Designing a nanobody against a tRNA-binding domain-containing protein

How does a binder hold a surface where charged side chains sit right beside greasy ones? Covering nonpolar atoms is usually favorable, but covering a charge strips away its water, and something must make up for the loss. This site, formed by strands and adjoining loops, poses that problem. The target is a tRNA-binding domain-containing protein from Actinomycetota, possibly just one domain of it.

Target sequence: MGVQESPGRLPDVAPADFARLDLRVGRIVEVRDFPTARRPAWRLTIDFGPTIGALTTSAQVTNYPRAELLGRLAIAAINLGVRQIGPVRSECLVLGAVDPDGVVTLLEVPEGTAIGLRIA

Starting nanobody: QVQLQESGGGLVQPGGSLRLSCTASESISSFYAMGWYRQISGKERELVARIFTGGSLIDYSDSVKGRFTITRDNTKNTVYLQMNSLKRGDTAVYYCNAARFRDGETEDIWGQGTQVTVSS

Every structure and outcome here is a prediction model's reading of the interface, not a laboratory measurement. Residues are numbered sequentially along each chain, not by an antibody scheme. All replacements are in the binder, mostly in its three binding loops, CDR1 to CDR3. Each trial is compared with the reference, the best design so far, which at first is the starting nanobody.

1. What does p.Tyr32Leu do in CDR1? Prediction: it scores below the reference. The tyrosine lies against target Val29 and Asp47, but with leucine the model cannot place the binder reliably. Leucine keeps the greasy character and gives up the flat ring and hydroxyl, which may suit a spot that is part nonpolar and part charged.

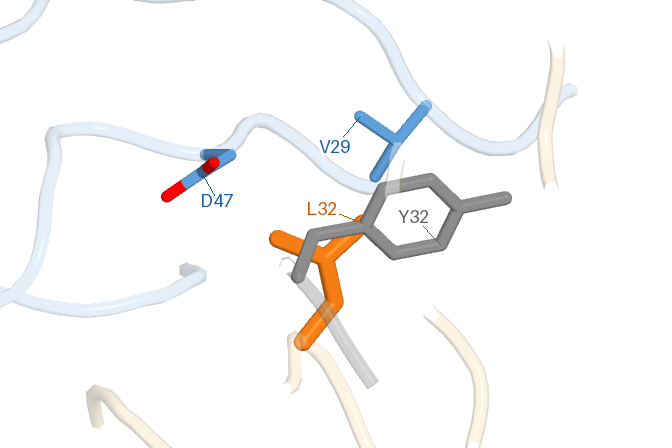
The p.Tyr32Leu replacement beside target Val29 and Asp47, with the old side chain gray, the new one orange and target residues blue. Here and below, any dashes link polar atoms that lie close in one sampled model; some don't hold up in repeat predictions, and the text doesn't count them.

2. How does p.Ser29Phe + p.Phe52Asp, spanning CDR1 and CDR2, fare? Prediction: the pair ranks far lower. Binder Ser29 only grazes target Pro50, while binder Phe52 covers target Thr45 and Ala54. The variant has no dependable pose. Putting a carboxylate on those small, uncharged side chains is a plausible cost, but the new bulk at position 29 could also be responsible.

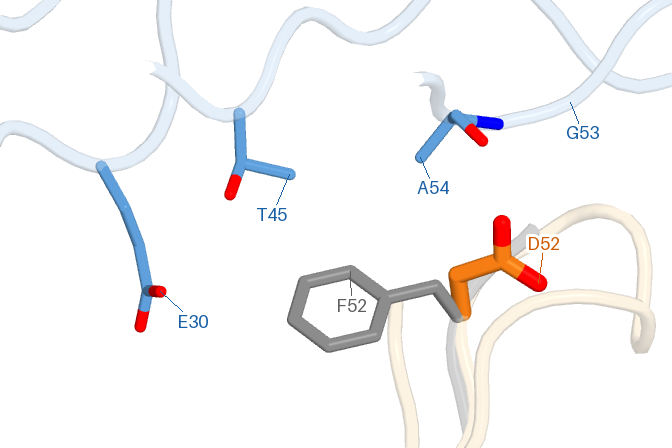
The p.Phe52Asp replacement with target Glu30, Thr45, Gly53 and Ala54.

3. What about p.Thr53Ile + p.Asp103Phe, in CDR2 and CDR3? Prediction: this scores far below the reference. Binder Thr53 nestles against target Gly49, Pro50 and Gly53, and its backbone hydrogen-bonds to the backbone of target Ala54. Binder Asp103 has no lasting partner. After both changes the docking is uncertain. Isoleucine may crowd the target loop, though the trial cannot separate the two replacements.

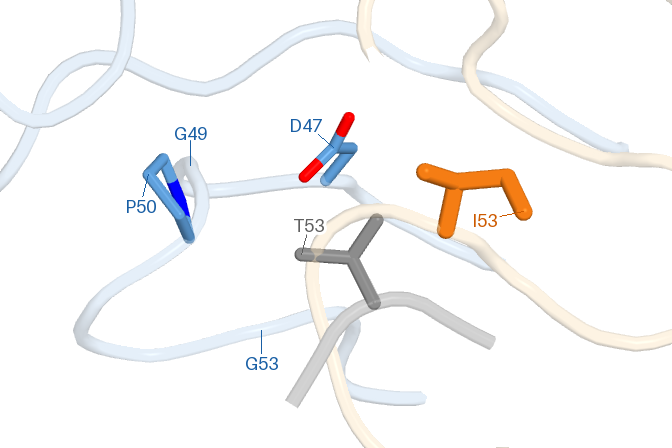
The p.Thr53Ile replacement with target Asp47, Gly49, Pro50 and Gly53.

4. Does an acid suit CDR1, as in p.Tyr32Glu? Prediction: the variant ranks much lower. The ring's contact with target Val29 and Asp47 gives way to an unresolved binding arrangement. Glutamate would cover the valine poorly and bring a negative charge toward the aspartate, and either could contribute.

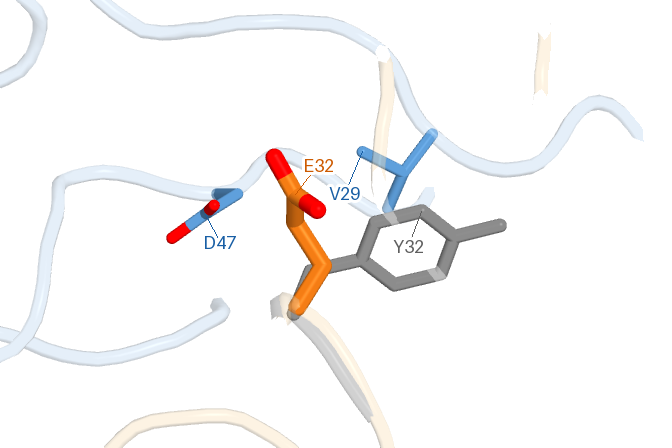
Target Val29 and Asp47 around the p.Tyr32Glu replacement.

5. What follows from p.Asp59Leu, at the end of CDR2? Prediction: a large drop in rank. Binder Asp59 forms a salt bridge with target Arg32 while sitting near the like charge of target Glu30. Leucine can neither attract nor repel by charge, and the model no longer settles on a pose. The attraction may be worth more than the repulsion costs.

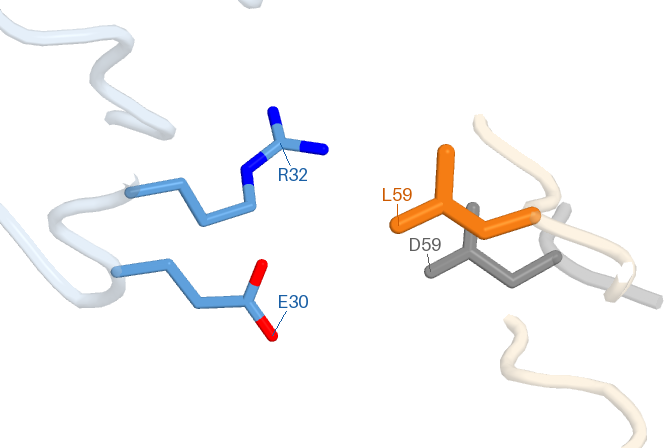
The p.Asp59Leu replacement near target Glu30 and Arg32.

6. Can a flexible side chain serve in CDR1, with p.Tyr32Met? Prediction: it scores well below the reference, a large loss. Where tyrosine rests on target Val29 and Asp47, methionine yields no trustworthy placement. A pliable nonpolar chain apparently does not substitute for the rigid ring and its polar tip.

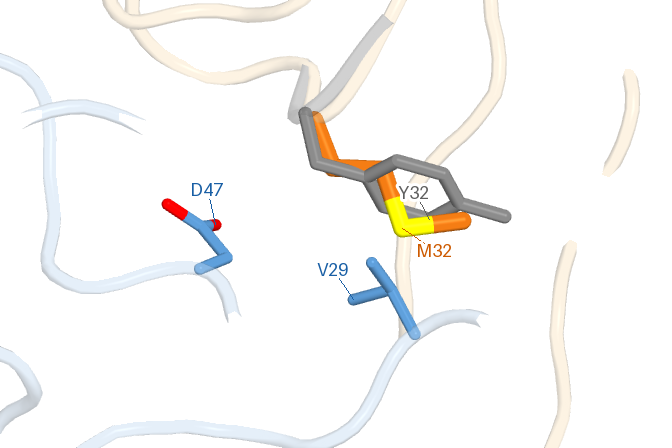
The p.Tyr32Met replacement next to target Val29 and Asp47.

7. And a branched one, p.Tyr32Ile? Prediction: far lower in rank. Again the contact with target Val29 and Asp47 is replaced by an uncertain pose. Isoleucine branches close to the backbone and lacks tyrosine's reach. The contacts do not explain why leucine loses less than isoleucine or methionine.

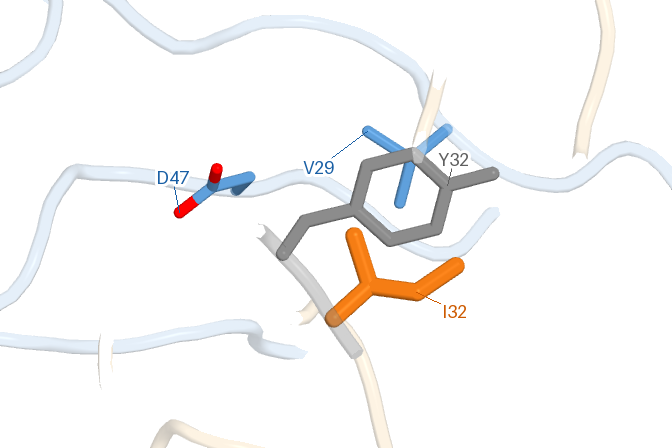
The p.Tyr32Ile replacement with target Val29 and Asp47.

8. What happens with p.Tyr32Ile + p.Thr53Met, one in CDR1 and one in CDR2? Prediction: the combination scores far below the reference. It alters both the residue facing target Val29 and Asp47 and the one facing the target's Gly49 to Gly53 loop, and no reliable complex emerges. Since p.Tyr32Ile already causes a large loss alone, this says little about the methionine.

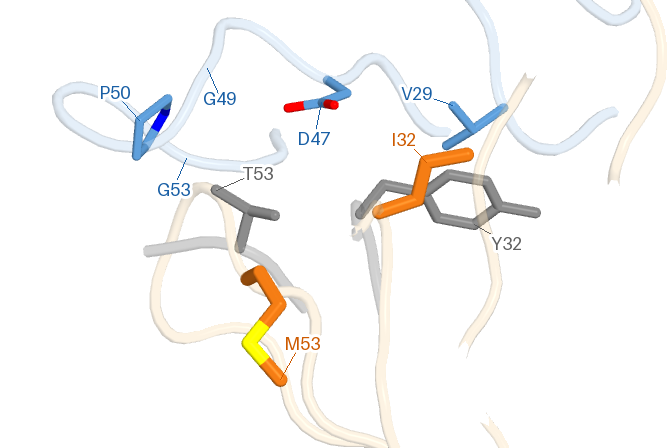
The p.Tyr32Ile + p.Thr53Met replacements with target Val29, Asp47, Gly49, Pro50 and Gly53.

9. How does p.Ser29Asn play out in CDR1? Prediction: it scores above the reference. Serine only brushes target Pro50, whereas the longer asparagine rests against it. Elsewhere, binder Phe101 gains contact with target Leu70, and binder Thr53 draws away from target Gly49 and Pro50. The gain may therefore reflect a small shift of the whole binder as well as the local contact. This design becomes the reference, and Asn29 is carried forward.

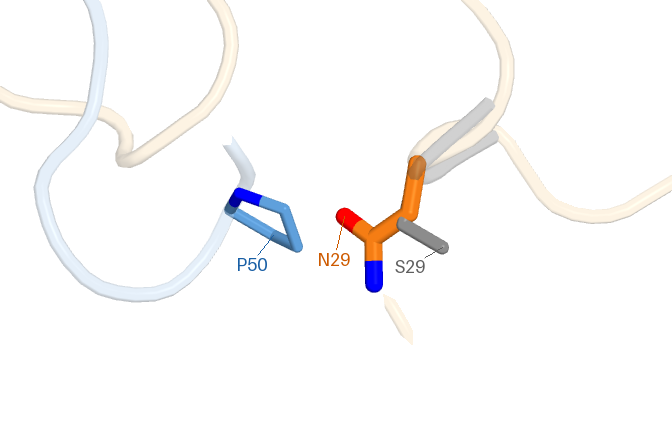
The p.Ser29Asn replacement beside target Pro50.

10. What does p.Gly54Tyr do in CDR2? Prediction: it ranks far lower. Binder Gly54 skims target Pro50 and Gly53, and with tyrosine there the model finds no convincing pose. A light contact need not mean spare room. The ring may collide with the target, or the binder loop may need a backbone shape that glycine adopts most easily.

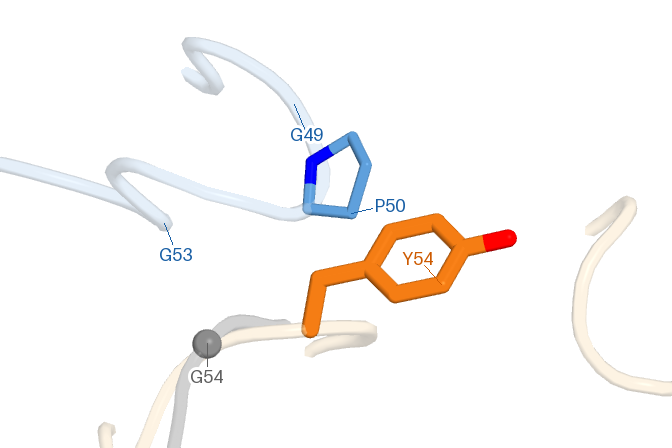
The p.Gly54Tyr replacement with target Gly49, Pro50 and Gly53.

11. Where does p.Leu57Lys, also in CDR2, land? Prediction: about level with the reference. Leucine touches target Thr56. Lysine keeps that contact and reaches target Thr45, but also brings its positive charge near target Arg32. The extra packing and the repulsion may roughly cancel. The reference keeps Leu57.

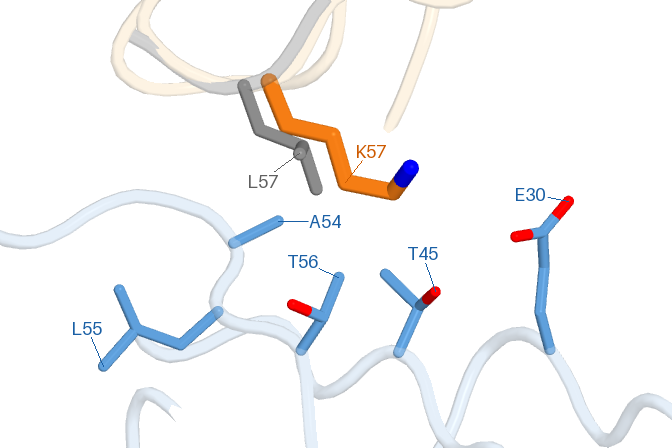
The p.Leu57Lys replacement with target Glu30, Thr45, Ala54, Leu55 and Thr56.

12. What about a small side chain in CDR2, with p.Gly54Ser? Prediction: this scores far below the reference. Glycine's light touch on target Pro50 and Gly53 gives way to doubtful docking. With both serine and tyrosine faring badly, large size alone is an unlikely explanation. The position probably needs either glycine's backbone freedom or no side chain at all.

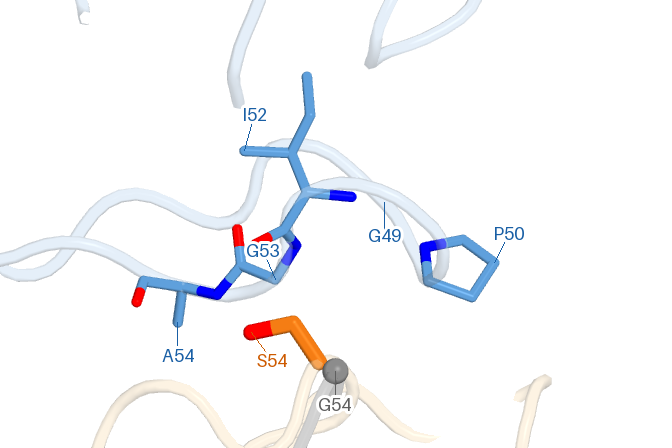
The p.Gly54Ser replacement with target Gly49, Pro50, Ile52, Gly53 and Ala54.

13. How do CDR1 and CDR2 respond to p.Tyr32Lys + p.Arg50Ser? Prediction: the design ranks much lower. In the reference, binder Tyr32 meets target Val29 and Asp47, and binder Arg50 forms a salt bridge with target Glu30, despite the like charge of target Arg32 nearby. Lysine could in principle pair with Asp47, but the variant has no credible pose. Ring and salt bridge go together, so neither loss can take sole blame.

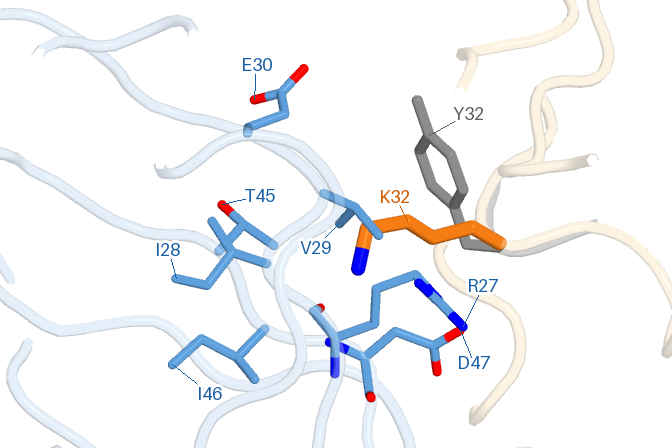
The p.Tyr32Lys replacement with target Arg27, Val29, Glu30, Thr45 and Asp47.

14. What comes of p.Ser56Arg in CDR2? Prediction: it ranks higher. Serine has no consistent contact with the target. Arginine reaches far enough to hydrogen-bond to the backbone of target Ala54 and form a salt bridge with target Glu91. These gains seem to outweigh its approach to the positive target Arg89. The new reference carries Asn29 and Arg56.

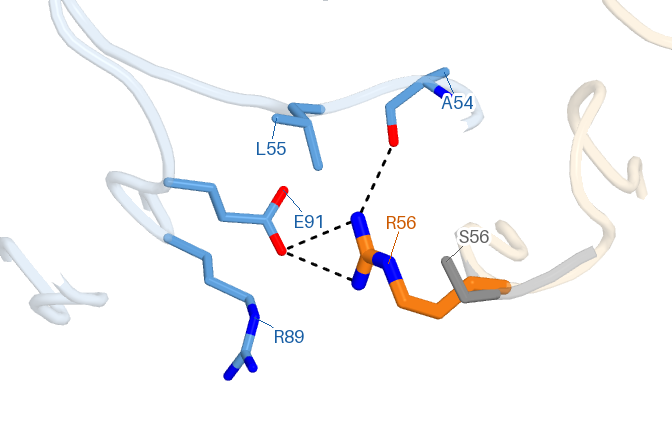
The p.Ser56Arg replacement with target Ala54, Leu55, Arg89 and Glu91.

15. What is the effect of p.Arg50Ala, at the start of CDR2? Prediction: it scores far below the reference. The arginine's salt bridge to target Glu30 disappears, and alanine makes no lasting contact in its place. With nothing else replaced, this points to an important charge pair, although the arginine's bulk may matter too.

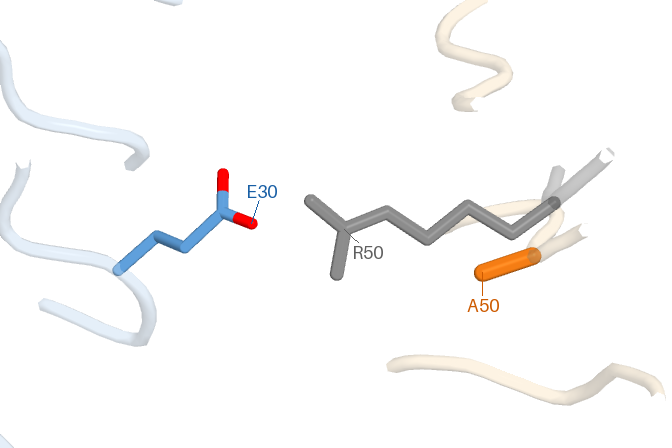
The p.Arg50Ala replacement opposite target Glu30.

16. How does p.Phe52His + p.Phe101Met, in CDR2 and CDR3, compare? Prediction: it falls far lower in rank. Binder His52 keeps phenylalanine's contact with target Ala54 and adds a hydrogen bond to target Glu30, but loses target Thr45. Binder Met101 touches target Arg27, Val29, Leu70 and Gly71, just as phenylalanine does. The same partners need not mean an equally good fit, and the broad nonpolar rings may cover these patches better. Which replacement costs more is unresolved.

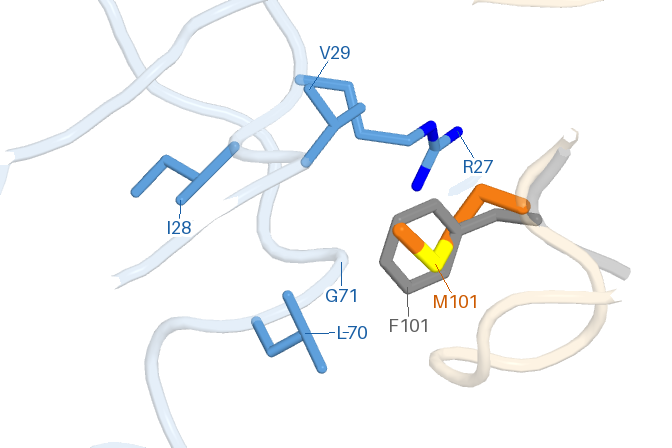
The p.Phe101Met replacement with target Arg27, Ile28, Val29, Leu70 and Gly71.

17. What does p.Ala33Val + p.Thr53Ser do across CDR1 and CDR2? Prediction: the pair scores above the reference. Binder position 33 has no regular target contact before or after. At binder position 53, serine gives up threonine's contact with target Gly53, keeps the backbone bond to target Ala54, and adds hydrogen bonds to target Asp47 and the backbone of target Gly49. Losing a methyl group may let the hydroxyl orient better, but valine could also help by bracing the binder, so the credit stays with the pair. Both join the reference.

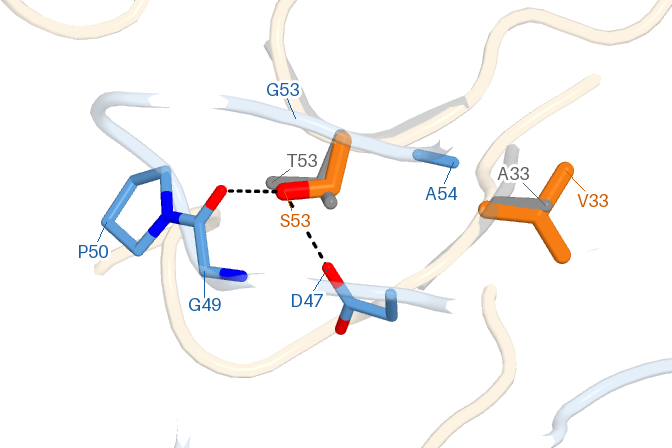
The p.Ala33Val + p.Thr53Ser replacements with target Asp47, Gly49, Pro50, Gly53 and Ala54.

18. How does CDR2 take p.Ser53Trp? Prediction: it ranks far lower. Binder Ser53 hydrogen-bonds to target Asp47, Gly49 and Ala54, while tryptophan leaves the binder without a clear placement. The indole removes the hydroxyl and is probably too large for this close approach. That fits the losses in the variants carrying isoleucine or methionine here, though each had a second replacement.

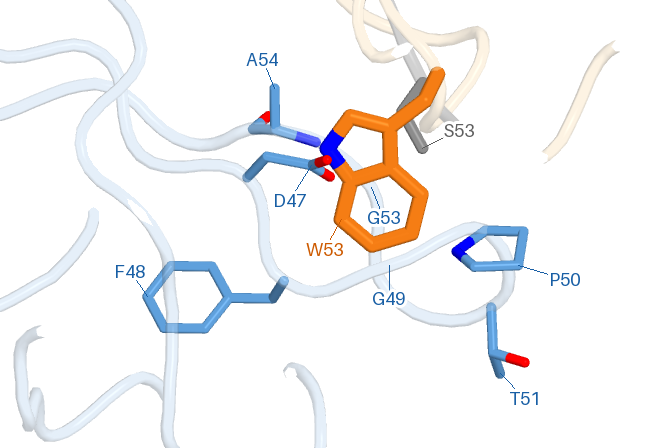
The p.Ser53Trp replacement with target Asp47, Gly49, Pro50, Gly53 and Ala54.

The best design is the one from trial 17, carrying p.Ser29Asn + p.Ala33Val + p.Thr53Ser + p.Ser56Arg. It ranks far higher than the starting nanobody, and its interface is predicted with confidence.

Final sequence: QVQLQESGGGLVQPGGSLRLSCTASESINSFYVMGWYRQISGKERELVARIFSGGRLIDYSDSVKGRFTITRDNTKNTVYLQMNSLKRGDTAVYYCNAARFRDGETEDIWGQGTQVTVSS

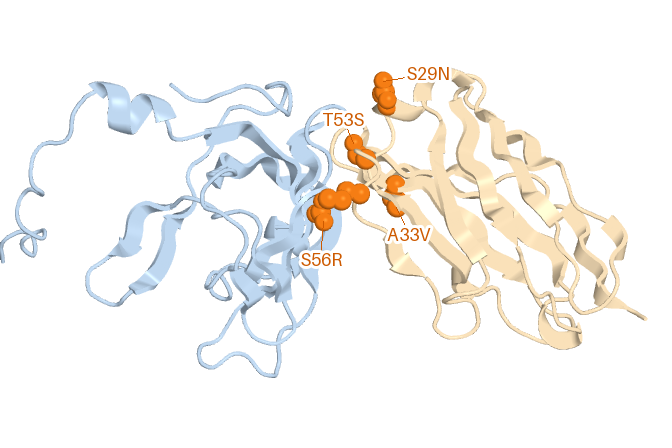
The final complex, with the target pale blue, the binder pale orange and side chains that differ from the start as orange spheres.

So what does this target want from a binder? The predictions favor aromatic cover over its strands. Binder Tyr32 lies on target Val29 and Asp47, and no alternative tried matches it. Binder Phe52 covers target Glu30, Thr45 and Ala54, and binder Phe101 covers target Arg27, Val29, Leu70 and Gly71, although those two rings are tested only in paired replacements.

Along the target's loop, the predictions favor small or polar binder residues: Asn29 against target Pro50, glycine at position 54, and Ser53, tested together with Val33, hydrogen-bonding to target Asp47 and the neighboring backbone. Binder position 57, on target Thr56, accepts leucine or lysine.

They also favor matched charges, above all binder Arg50 against target Glu30. Binder Arg56 and Asp59 are favored in their own trials, pairing with target Glu91 and Arg32 respectively, but neither pairing is a steady feature of the final model, so their roles are less certain.

The changes to avoid, on these predictions, are aliphatic or charged side chains at binder position 32, bulk at 53, a side chain at 54, and stripping the charge from 50 or 59.